Client: Which surface of the target does the nanobody cover? The target is a DUF6907 domain-containing protein from an unclassified Streptomyces.

Target sequence: MSAPRTATVRTTDHGDVTVTCPAWCLGAHDQDGYRADIAHDGPEHPFTYRGETVGSVLITQAPYAETTTRLAHGHVDLVIGGTSLDPAGLDELAAALVDYAVAVRRAARELAVILAGGGQ

Starting nanobody: EVQLVESGGGLVQAGGSLRLFCAASGFSFSRSSMAWLRQAPGKRREWVALISRKGYIYYADSVKDRFTISRDNAKNTVSLQMNSLKPEDTAIYFCARGGYLDVTLWGQGTQVTVSS

Here is the predicted structure of the unmutated complex.
């Protein structure tokens, strides 16, 4: 098992803030934002349609959030829309949605483990 | 206070270009998906472009290859570069926080008028 990982994040409102990254965090943190915006992000699982990434799901946590939960939670992006599709296009979209649903369900199981106190 | 403020609209000849800007304040911009929508008179509001928290980008088919959305998390801004403008692009353009599942904040909008 690796030692716990820390990161130093430069903030505009609280100087340098040191955080301990949970095991699922990739360790990449945006610099020069507000402390409340510091977030741990896990791996993204893409929603791919016609060769483009049109969304993703990941587990995220903002330990200093002021207006939203500080608990780990799922973040789901969905950026497809405004498109007219023929029957083949609808079939392709359906297949992509099924693949994405598998990823979302996996994220739900991982999140449940994290919230039960099983992981970082 | 939480708000989105659009700028850069105006009157432009067909074939011309405009760049819209949206300044965000009072919320976690870097953790938000951002979008541009537009509404022409008598038509429903439609999605133009979306840029997710992680930088994934979608364009409506009608603007693909002519419009470019970008974000600057250091400045809390999202931009829309509009090239090769057509009269059918005439609309009020709104900056929005959120994605297709929901919009959680709207700007007041900026008028874009493209003359033929």
């Amino acid at each position: 098992m690796s030692a716990p990982r820390t990161a130093t994040v430069r903030t505009t409102d609280h100087g340098d803030v040191t955080v301990t990254c949970p095991a699922w965090c990739l360790g990449a943190h945006d610099q020069d934002g507000y402390r409340a915006d510091i977030a741990h992000d896990g791996p993204e699982h893409p929603f791919t349609y016609r060769g483009e990434t049109v969304g993703s799901v990941l587990i995220t946590q903002a330990p200093y959030a002021e207006t939203t939960t500080r608990l780990a939670h799922g973040h789901v992006d969905l950026v497809i829309g405004g498109t007219s599709l023929d029957p083949a296009g609808l079939d392709e979209l359906a297949a992509a949605l099924v693949d994405y649903a598998v990823a979302v369900r996996r994220a739900a199981r991982e999140l449940a483990v994290i919230l039960a106190g099983g992981g970082q | 206070e939480v708000q989105l403020v659009e700028s850069g609209g105006g009157l432009v000849q067909a074939g011309g270009s405009l760049r819209l800007f949206c300044a965000a304040s009072g919320f976690s911009f870097s953790r938000s998906s951002m979008a541009w929508l537009r509404q022409a008179p008598g038509k429903r509001r439609e999605w133009v472009a979306l840029i997710s928290r992680k930088g994934y980008i979608y364009y409506a088919d009608s603007v693909k290859d002519r419009f470019t959305i970008s974000r600057d998390n250091a400045k809390n801004t999202v931009s829309l570069q509009m090239n090769s403008l057509k009269p059918e692009d005439t609309a009020i353009y709104f900056c929005a926080r959120g994605g297709y599942l929901d919009v959680t904040l709207w700007g007041q909008g900026t008028q874009v008028t493209v003359s033929s």

Consultant: It covers a sheet and neighboring loops, with acidic residues D37, D41, E44 and D77 and a hydrophobic stretch from L78 to I80. Numbering runs sequentially along each chain, not by an antibody scheme. All structures and outcomes here are computed, not measured in a laboratory. Each trial mutates the parent sequence, the best nanobody so far, and is compared with it.

Client: What happens with S32->Y in CDR1 and K54->Y in CDR2?

Consultant: The pair ranks worse. The nanobody's S32 has no stable contact, while its K54 forms a salt bridge with target D41 and rests against E44. The variant cannot be placed reliably, so its new contacts are unknown.

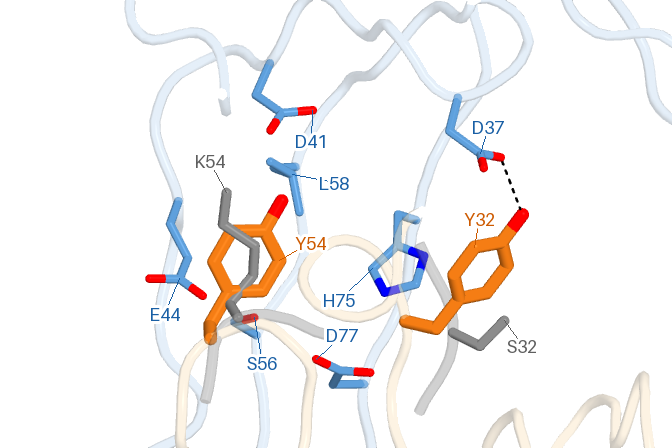
K54->Y and S32->Y near target D37, D41 and E44, with old side chains gray, new ones orange and target residues blue. Here and below, any dashes link polar atoms that lie close in one sampled model; the discussion ignores those that don't recur across predictions.

Client: And S28->T in CDR1 with D102->E in CDR3?

Consultant: The calculation disfavors them. In the parent sequence, S28 hydrogen-bonds to target D37 and D102 has no lasting partner. Both mutations are conservative, and the uncertain model leaves the decline unexplained.

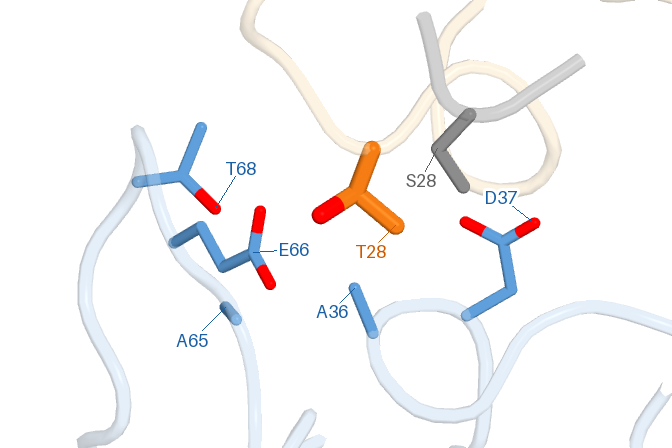
S28->T near target A36 and D37.

Client: How about S52->I in CDR2 with Y100->F in CDR3?

Consultant: That ranks far worse. Isoleucine cannot make serine's hydrogen bond to target D77, and phenylalanine removes the hydroxyl from a ring lying along target V79, I80 and G81. With no dependable structure, either could be responsible.

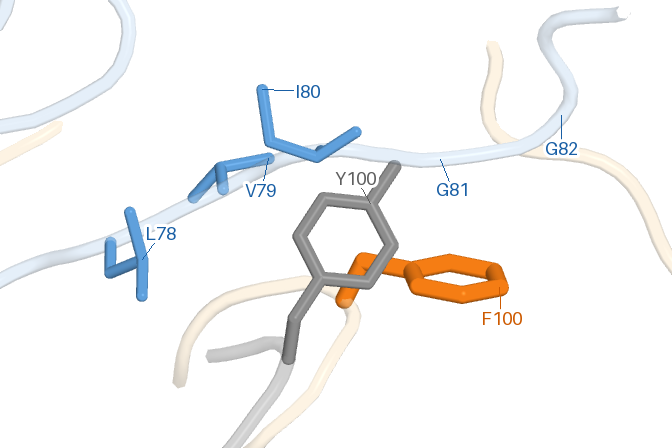
Y100->F beside target V79, I80 and G81.

Client: What about S33->T, K54->R, Y58->P and Y100->H?

Consultant: Together they are predicted to be harmful. They alter the partners of target D77 and D41 and replace the tyrosines covering target V79 to G81. Where this variant sits is unclear.

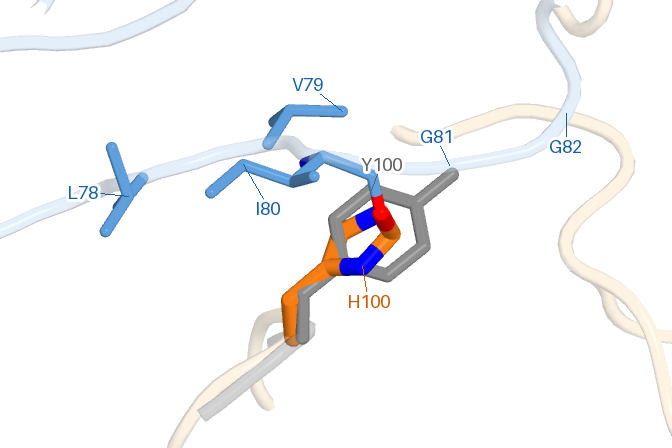
Y100->H near target V79, I80 and G81.

Client: Suppose we take Y56->F in CDR2 with Y100->F?

Consultant: The design ranks worse. The nanobody's Y56 lies over target T53, G55 and S56 and hydrogen-bonds to E44. Phenylalanine cannot make that bond, which may matter, though the new arrangement is uncertain.

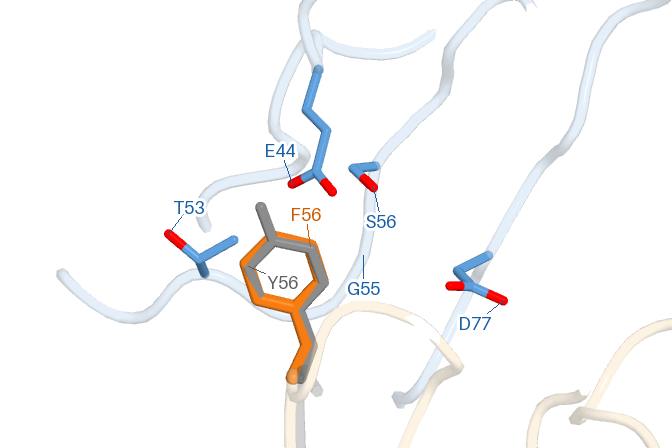
Y56->F near target E44, T53 and G55.

Client: And S28->T, R31->Y, Y56->F and L101->H?

Consultant: This set is disfavored and yields no trustworthy complex. It removes the positive charge of R31, beside target D37, and puts a polar ring in place of L101, which touches target L78.

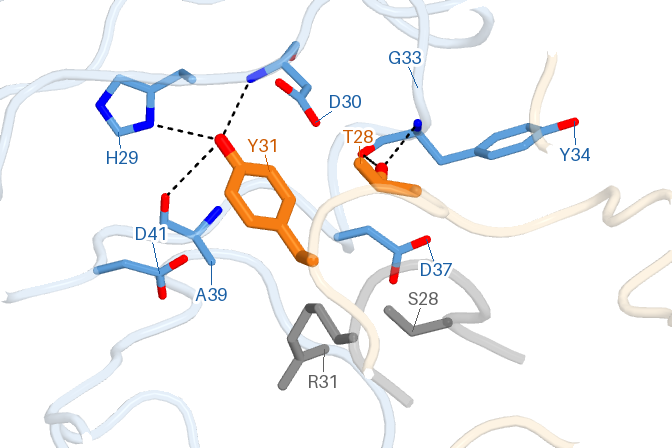
R31->Y and S28->T near target D30, Y34 and D37.

Client: What does R31->K with Y58->I do?

Consultant: It ranks much worse. Lysine keeps the charge, but isoleucine cannot reproduce tyrosine's hydrogen bonds to target T83 and the backbone of G81. The model is too doubtful to apportion the loss.

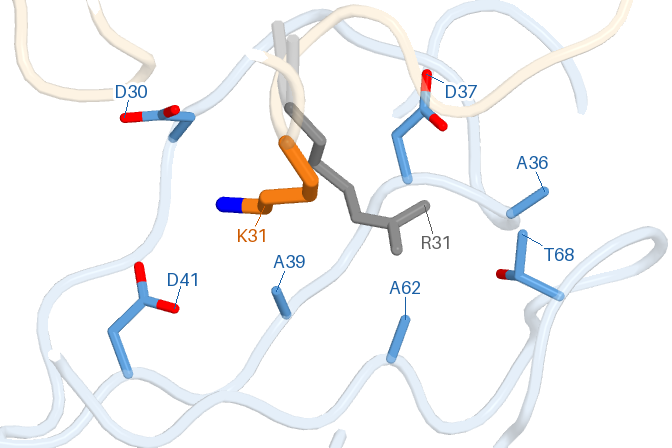
R31->K near target D30, D37 and D41.

Client: How do G26->T and S32->Y fare, both in CDR1?

Consultant: They rank better and enter the parent sequence. Neither old residue has a stable contact, and the new ones only graze the target, T26 at Y34 and Y32 at D37. However, the nanobody's S25 and S28 gain hydrogen bonds to target Y34, and the S28 backbone bonds to D37. The loop may be better seated, although some packing by the nanobody's Y56, Y58 and Y100 is lost.

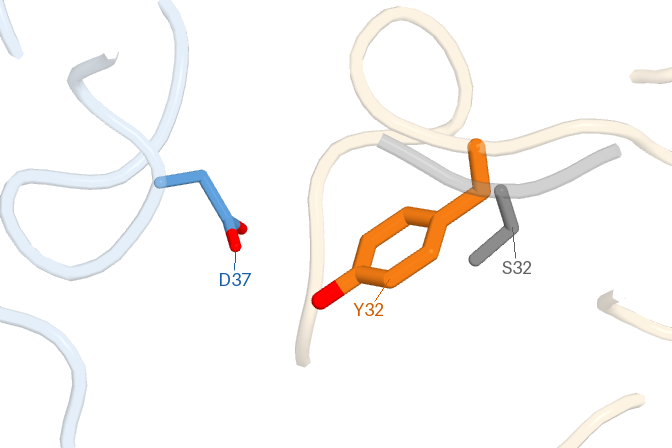
S32->Y beside target D37.

Client: And F29->V in CDR1 with K54->Y?

Consultant: The calculation favors them, and both carry forward. Position 29 has no lasting contact either way. Y54 trades lysine's salt bridge with target D41 for a hydrogen bond, lies against L58 and H75, and bonds to D77 through its backbone. The nanobody's R31 switches its salt bridge from target D37 to D41, perhaps compensating. S32->Y and K54->Y rank worse in the first trial, so their effect appears to depend on the surrounding sequence.

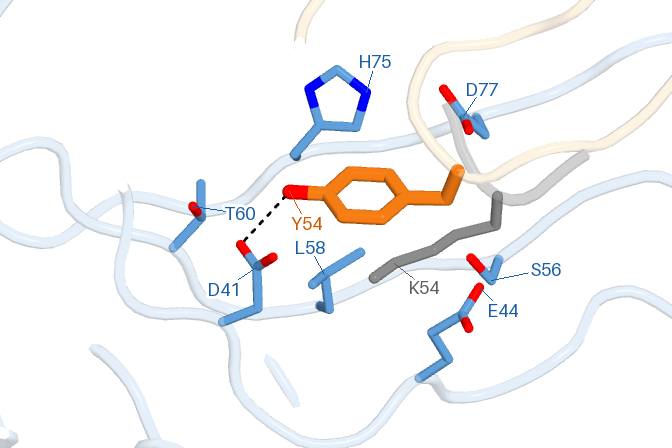
K54->Y among target D41, L58, H75 and D77.

Client: What about S28->I with R31->N?

Consultant: The prediction is strongly harmful. Isoleucine lacks the hydroxyl that S28 offers target Y34 and D37, and neutral asparagine cannot replace the salt bridges from R31 to target D30 and D41. Both are plausible costs, but no reliable structure emerges.

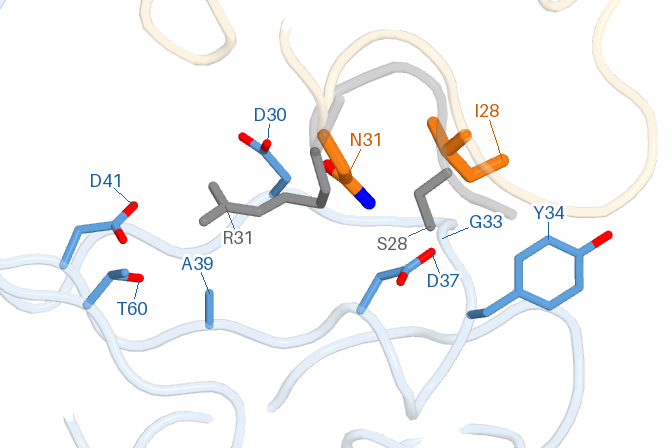
S28->I and R31->N near target D30, Y34, D37 and D41.

Client: And S28->H with S52->M?

Consultant: They rank far worse, with the placement unresolved. These small serines hydrogen-bond to the target, S28 to Y34 and D37, and S52 to D77. Bulkier side chains may not fit there.

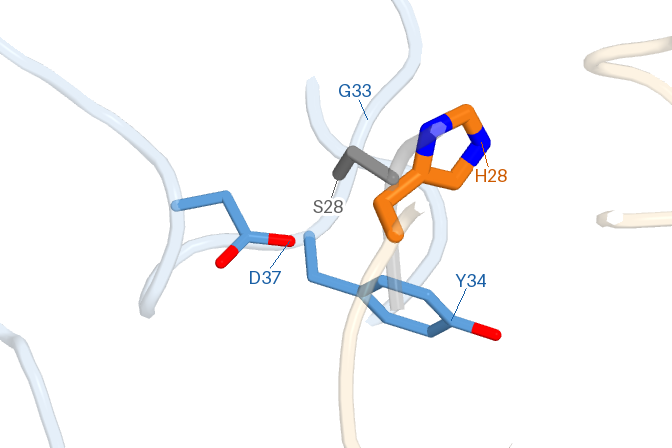
S28->H beside target G33, Y34 and D37.

Client: How about S30->Y, R31->T, S52->R and R53->T?

Consultant: The calculation strongly disfavors that combination. It replaces residues bonded to target D30, D41, D77 and H75 all at once. Without a credible model of the complex, no single cause stands out.

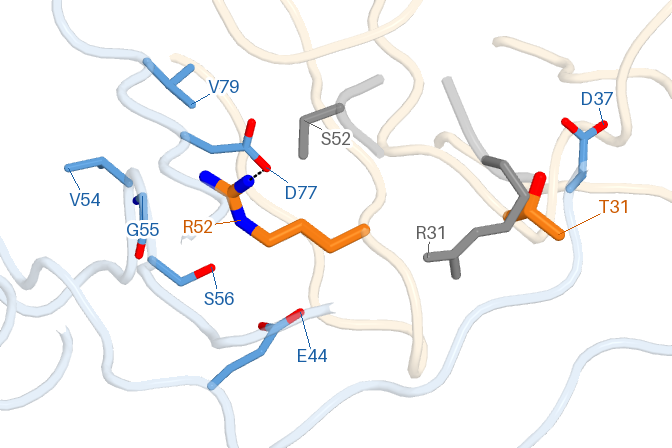
R31->T and S52->R near target D37, E44 and D77.

Client: What comes of F27->I in CDR1 with Y56->I?

Consultant: It ranks worse. Position 27 only brushes target Y34 and D37, before and after. I56 still covers target T53 to G55 and V79, but loses tyrosine's hydrogen bonds to E44 and S56 and its contact with D77, the likelier cost.

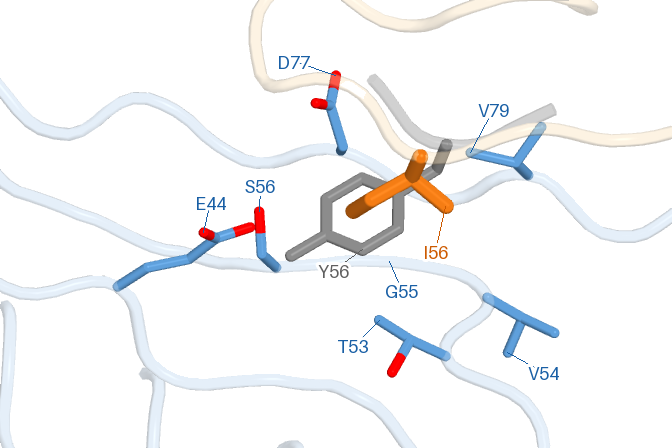
Y56->I near target E44, S56, D77 and V79.

Client: And S28->T, S52->T, Y58->G and V103->I?

Consultant: This set is predicted to be helpful and becomes the parent sequence. T28 keeps serine's hydrogen bonds and also touches target G33. T52 bonds to target E44 instead of D77, which the nanobody's S33 picks up. G58 gives up tyrosine's contact with target G81, and position 103 in CDR3 still has no stable partner.

The nanobody shifts, bringing its framework W47 against target V54 and V79, while its Y56 loses the bond to E44. Removing the ring at 58 may allow this, but no mutation is tested alone.

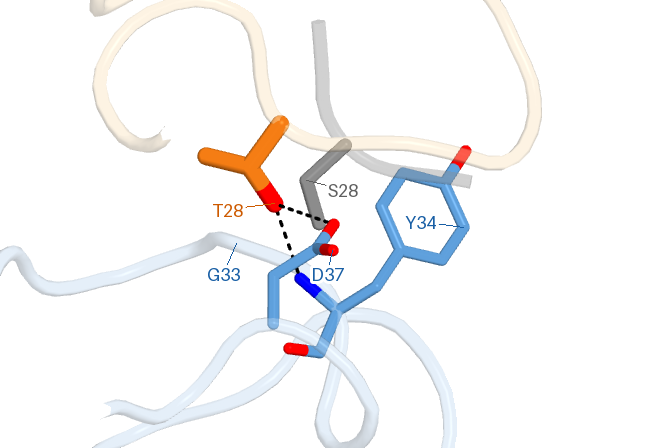
S28->T beside target G33, Y34 and D37.

Client: What about Y54->V with L101->E?

Consultant: The pair is disfavored. V54 touches target E44 and D77 but loses tyrosine's hydrogen bond to D41 and its contact with L58. E101 loses leucine's packing and backbone bond with target L78, where a charge seems a poor match.

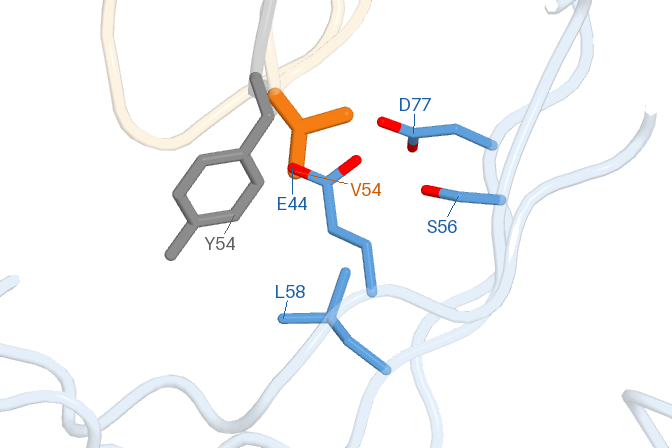
Y54->V near target E44, L58 and D77, with the old binder laid onto the new pose.

Client: And Y54->I with Y56->M?

Consultant: That ranks far worse. I54 holds on to target E44 but loses D41 and L58, while M56 retains target P46 and T53 but loses E44. The nanobody moves, and some CDR1 contacts with target Y34 and D37 disappear, suggesting the rings help position both loops.

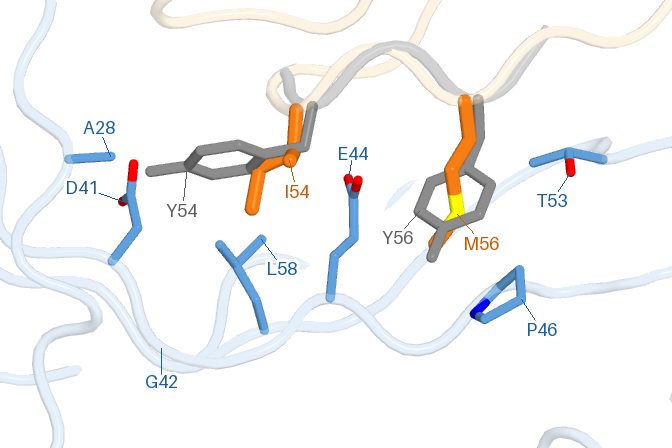
Y54->I and Y56->M near target D41, E44, P46 and T53.

Client: How do S33->D, Y54->D, Y59->Q and Y100->R fare?

Consultant: They are predicted to be very harmful. The parent sequence has S33 bonded to target D77, Y54 to D41, and the backbones of Y59 and Y100 to E52 and L78. Aspartates facing acids would probably be repelled, though the variant's position is uncertain.

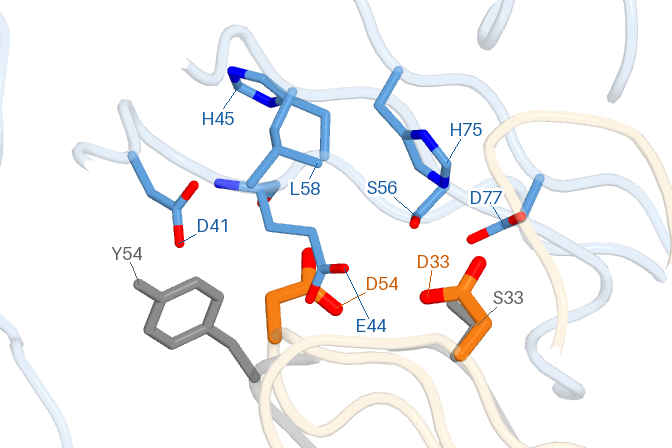
Y54->D and S33->D near target D41, E44 and D77, with the variant laid onto the earlier design's pose.

Client: And T26->S, S33->G, Y54->D and L101->Q?

Consultant: These rank much worse, with no dependable placement. Glycine removes the hydroxyl facing target D77, aspartate again confronts D41, and glutamine makes the partner of L78 polar. T26 bonds to target Y34 through its backbone, which serine could preserve.

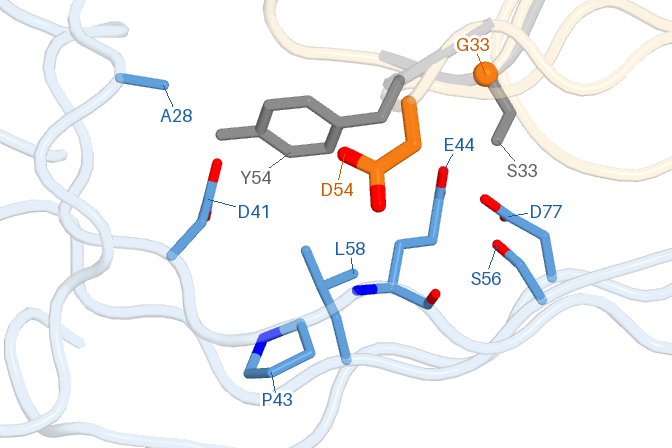
Y54->D and S33->G near target D41, E44 and D77, with the variant laid onto the earlier design's pose.

Client: What about Y32->S with Y56->F?

Consultant: The calculation strongly disfavors them. S32 loses tyrosine's hydrogen bond and packing with target D37. F56 leaves target E44 and P46 for V54 to S56 and D77, keeping T53. As the nanobody shifts, its S30, S33 and W47 lose contacts, which new ones from R31 and T52 apparently fail to offset.

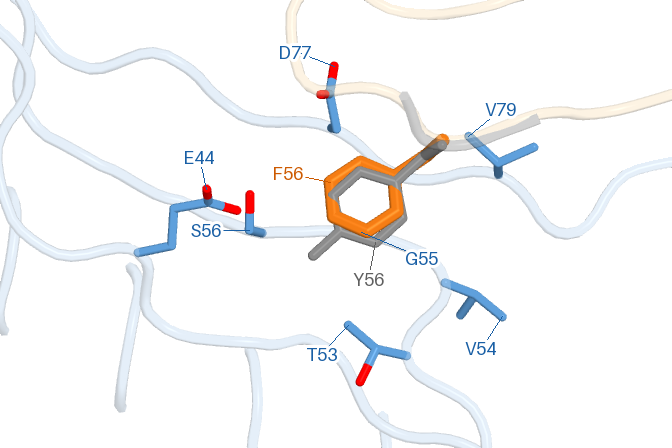
Y56->F near target E44, T53, G55 and D77, with the old binder laid onto the new pose.

Client: Which design is best overall?

Consultant: The one carrying G26->T, S28->T, F29->V, S32->Y, S52->T, K54->Y, Y58->G and V103->I. It ranks far better than the start, and its interface is predicted with confidence.

Final nanobody: EVQLVESGGGLVQAGGSLRLFCAASTFTVSRYSMAWLRQAPGKRREWVALITRYGYIGYADSVKDRFTISRDNAKNTVSLQMNSLKPEDTAIYFCARGGYLDITLWGQGTQVTVSS

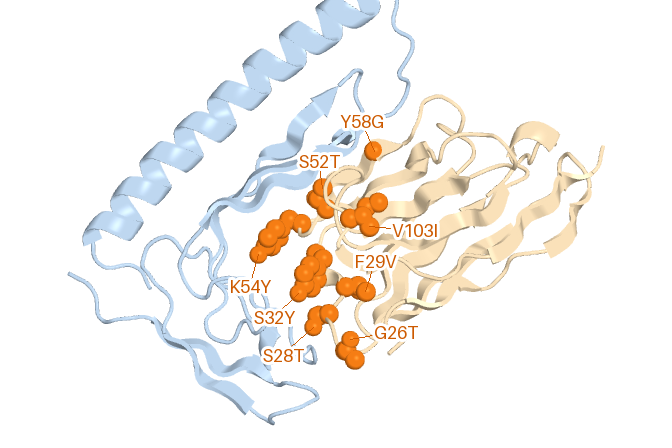
The final complex, with the target pale blue, the binder pale orange and side chains that differ from the start as orange spheres.

Client: So what does this target want from a binder?

Consultant: The predictions favor hydroxyls and positive charges facing its acids. On the nanobody, that means small hydroxyl residues at 28, 30, 33 and 52 for target D37, D30, D77 and E44 respectively, and arginines at 31 and 53 near D41. Tyrosine is favored at 32 against target D37, at 54 against D41 and L58, and at 56 against P46 and T53.

The hydrophobic surface at target V54, L78 and V79 is met by the nanobody's W47, L50, Y100 and L101, with glycine at 58 possibly making room. Backbone bonds to target Y34, T53 and L78 anchor the three loops.

The calculation disfavors variants with bulky residues at 28 or 52, acids at 33 or 54, polar residues at 101, or replacements for the tyrosines at 32, 54, 56 and 100. Every trial combines mutations, so these preferences for individual positions remain inferences.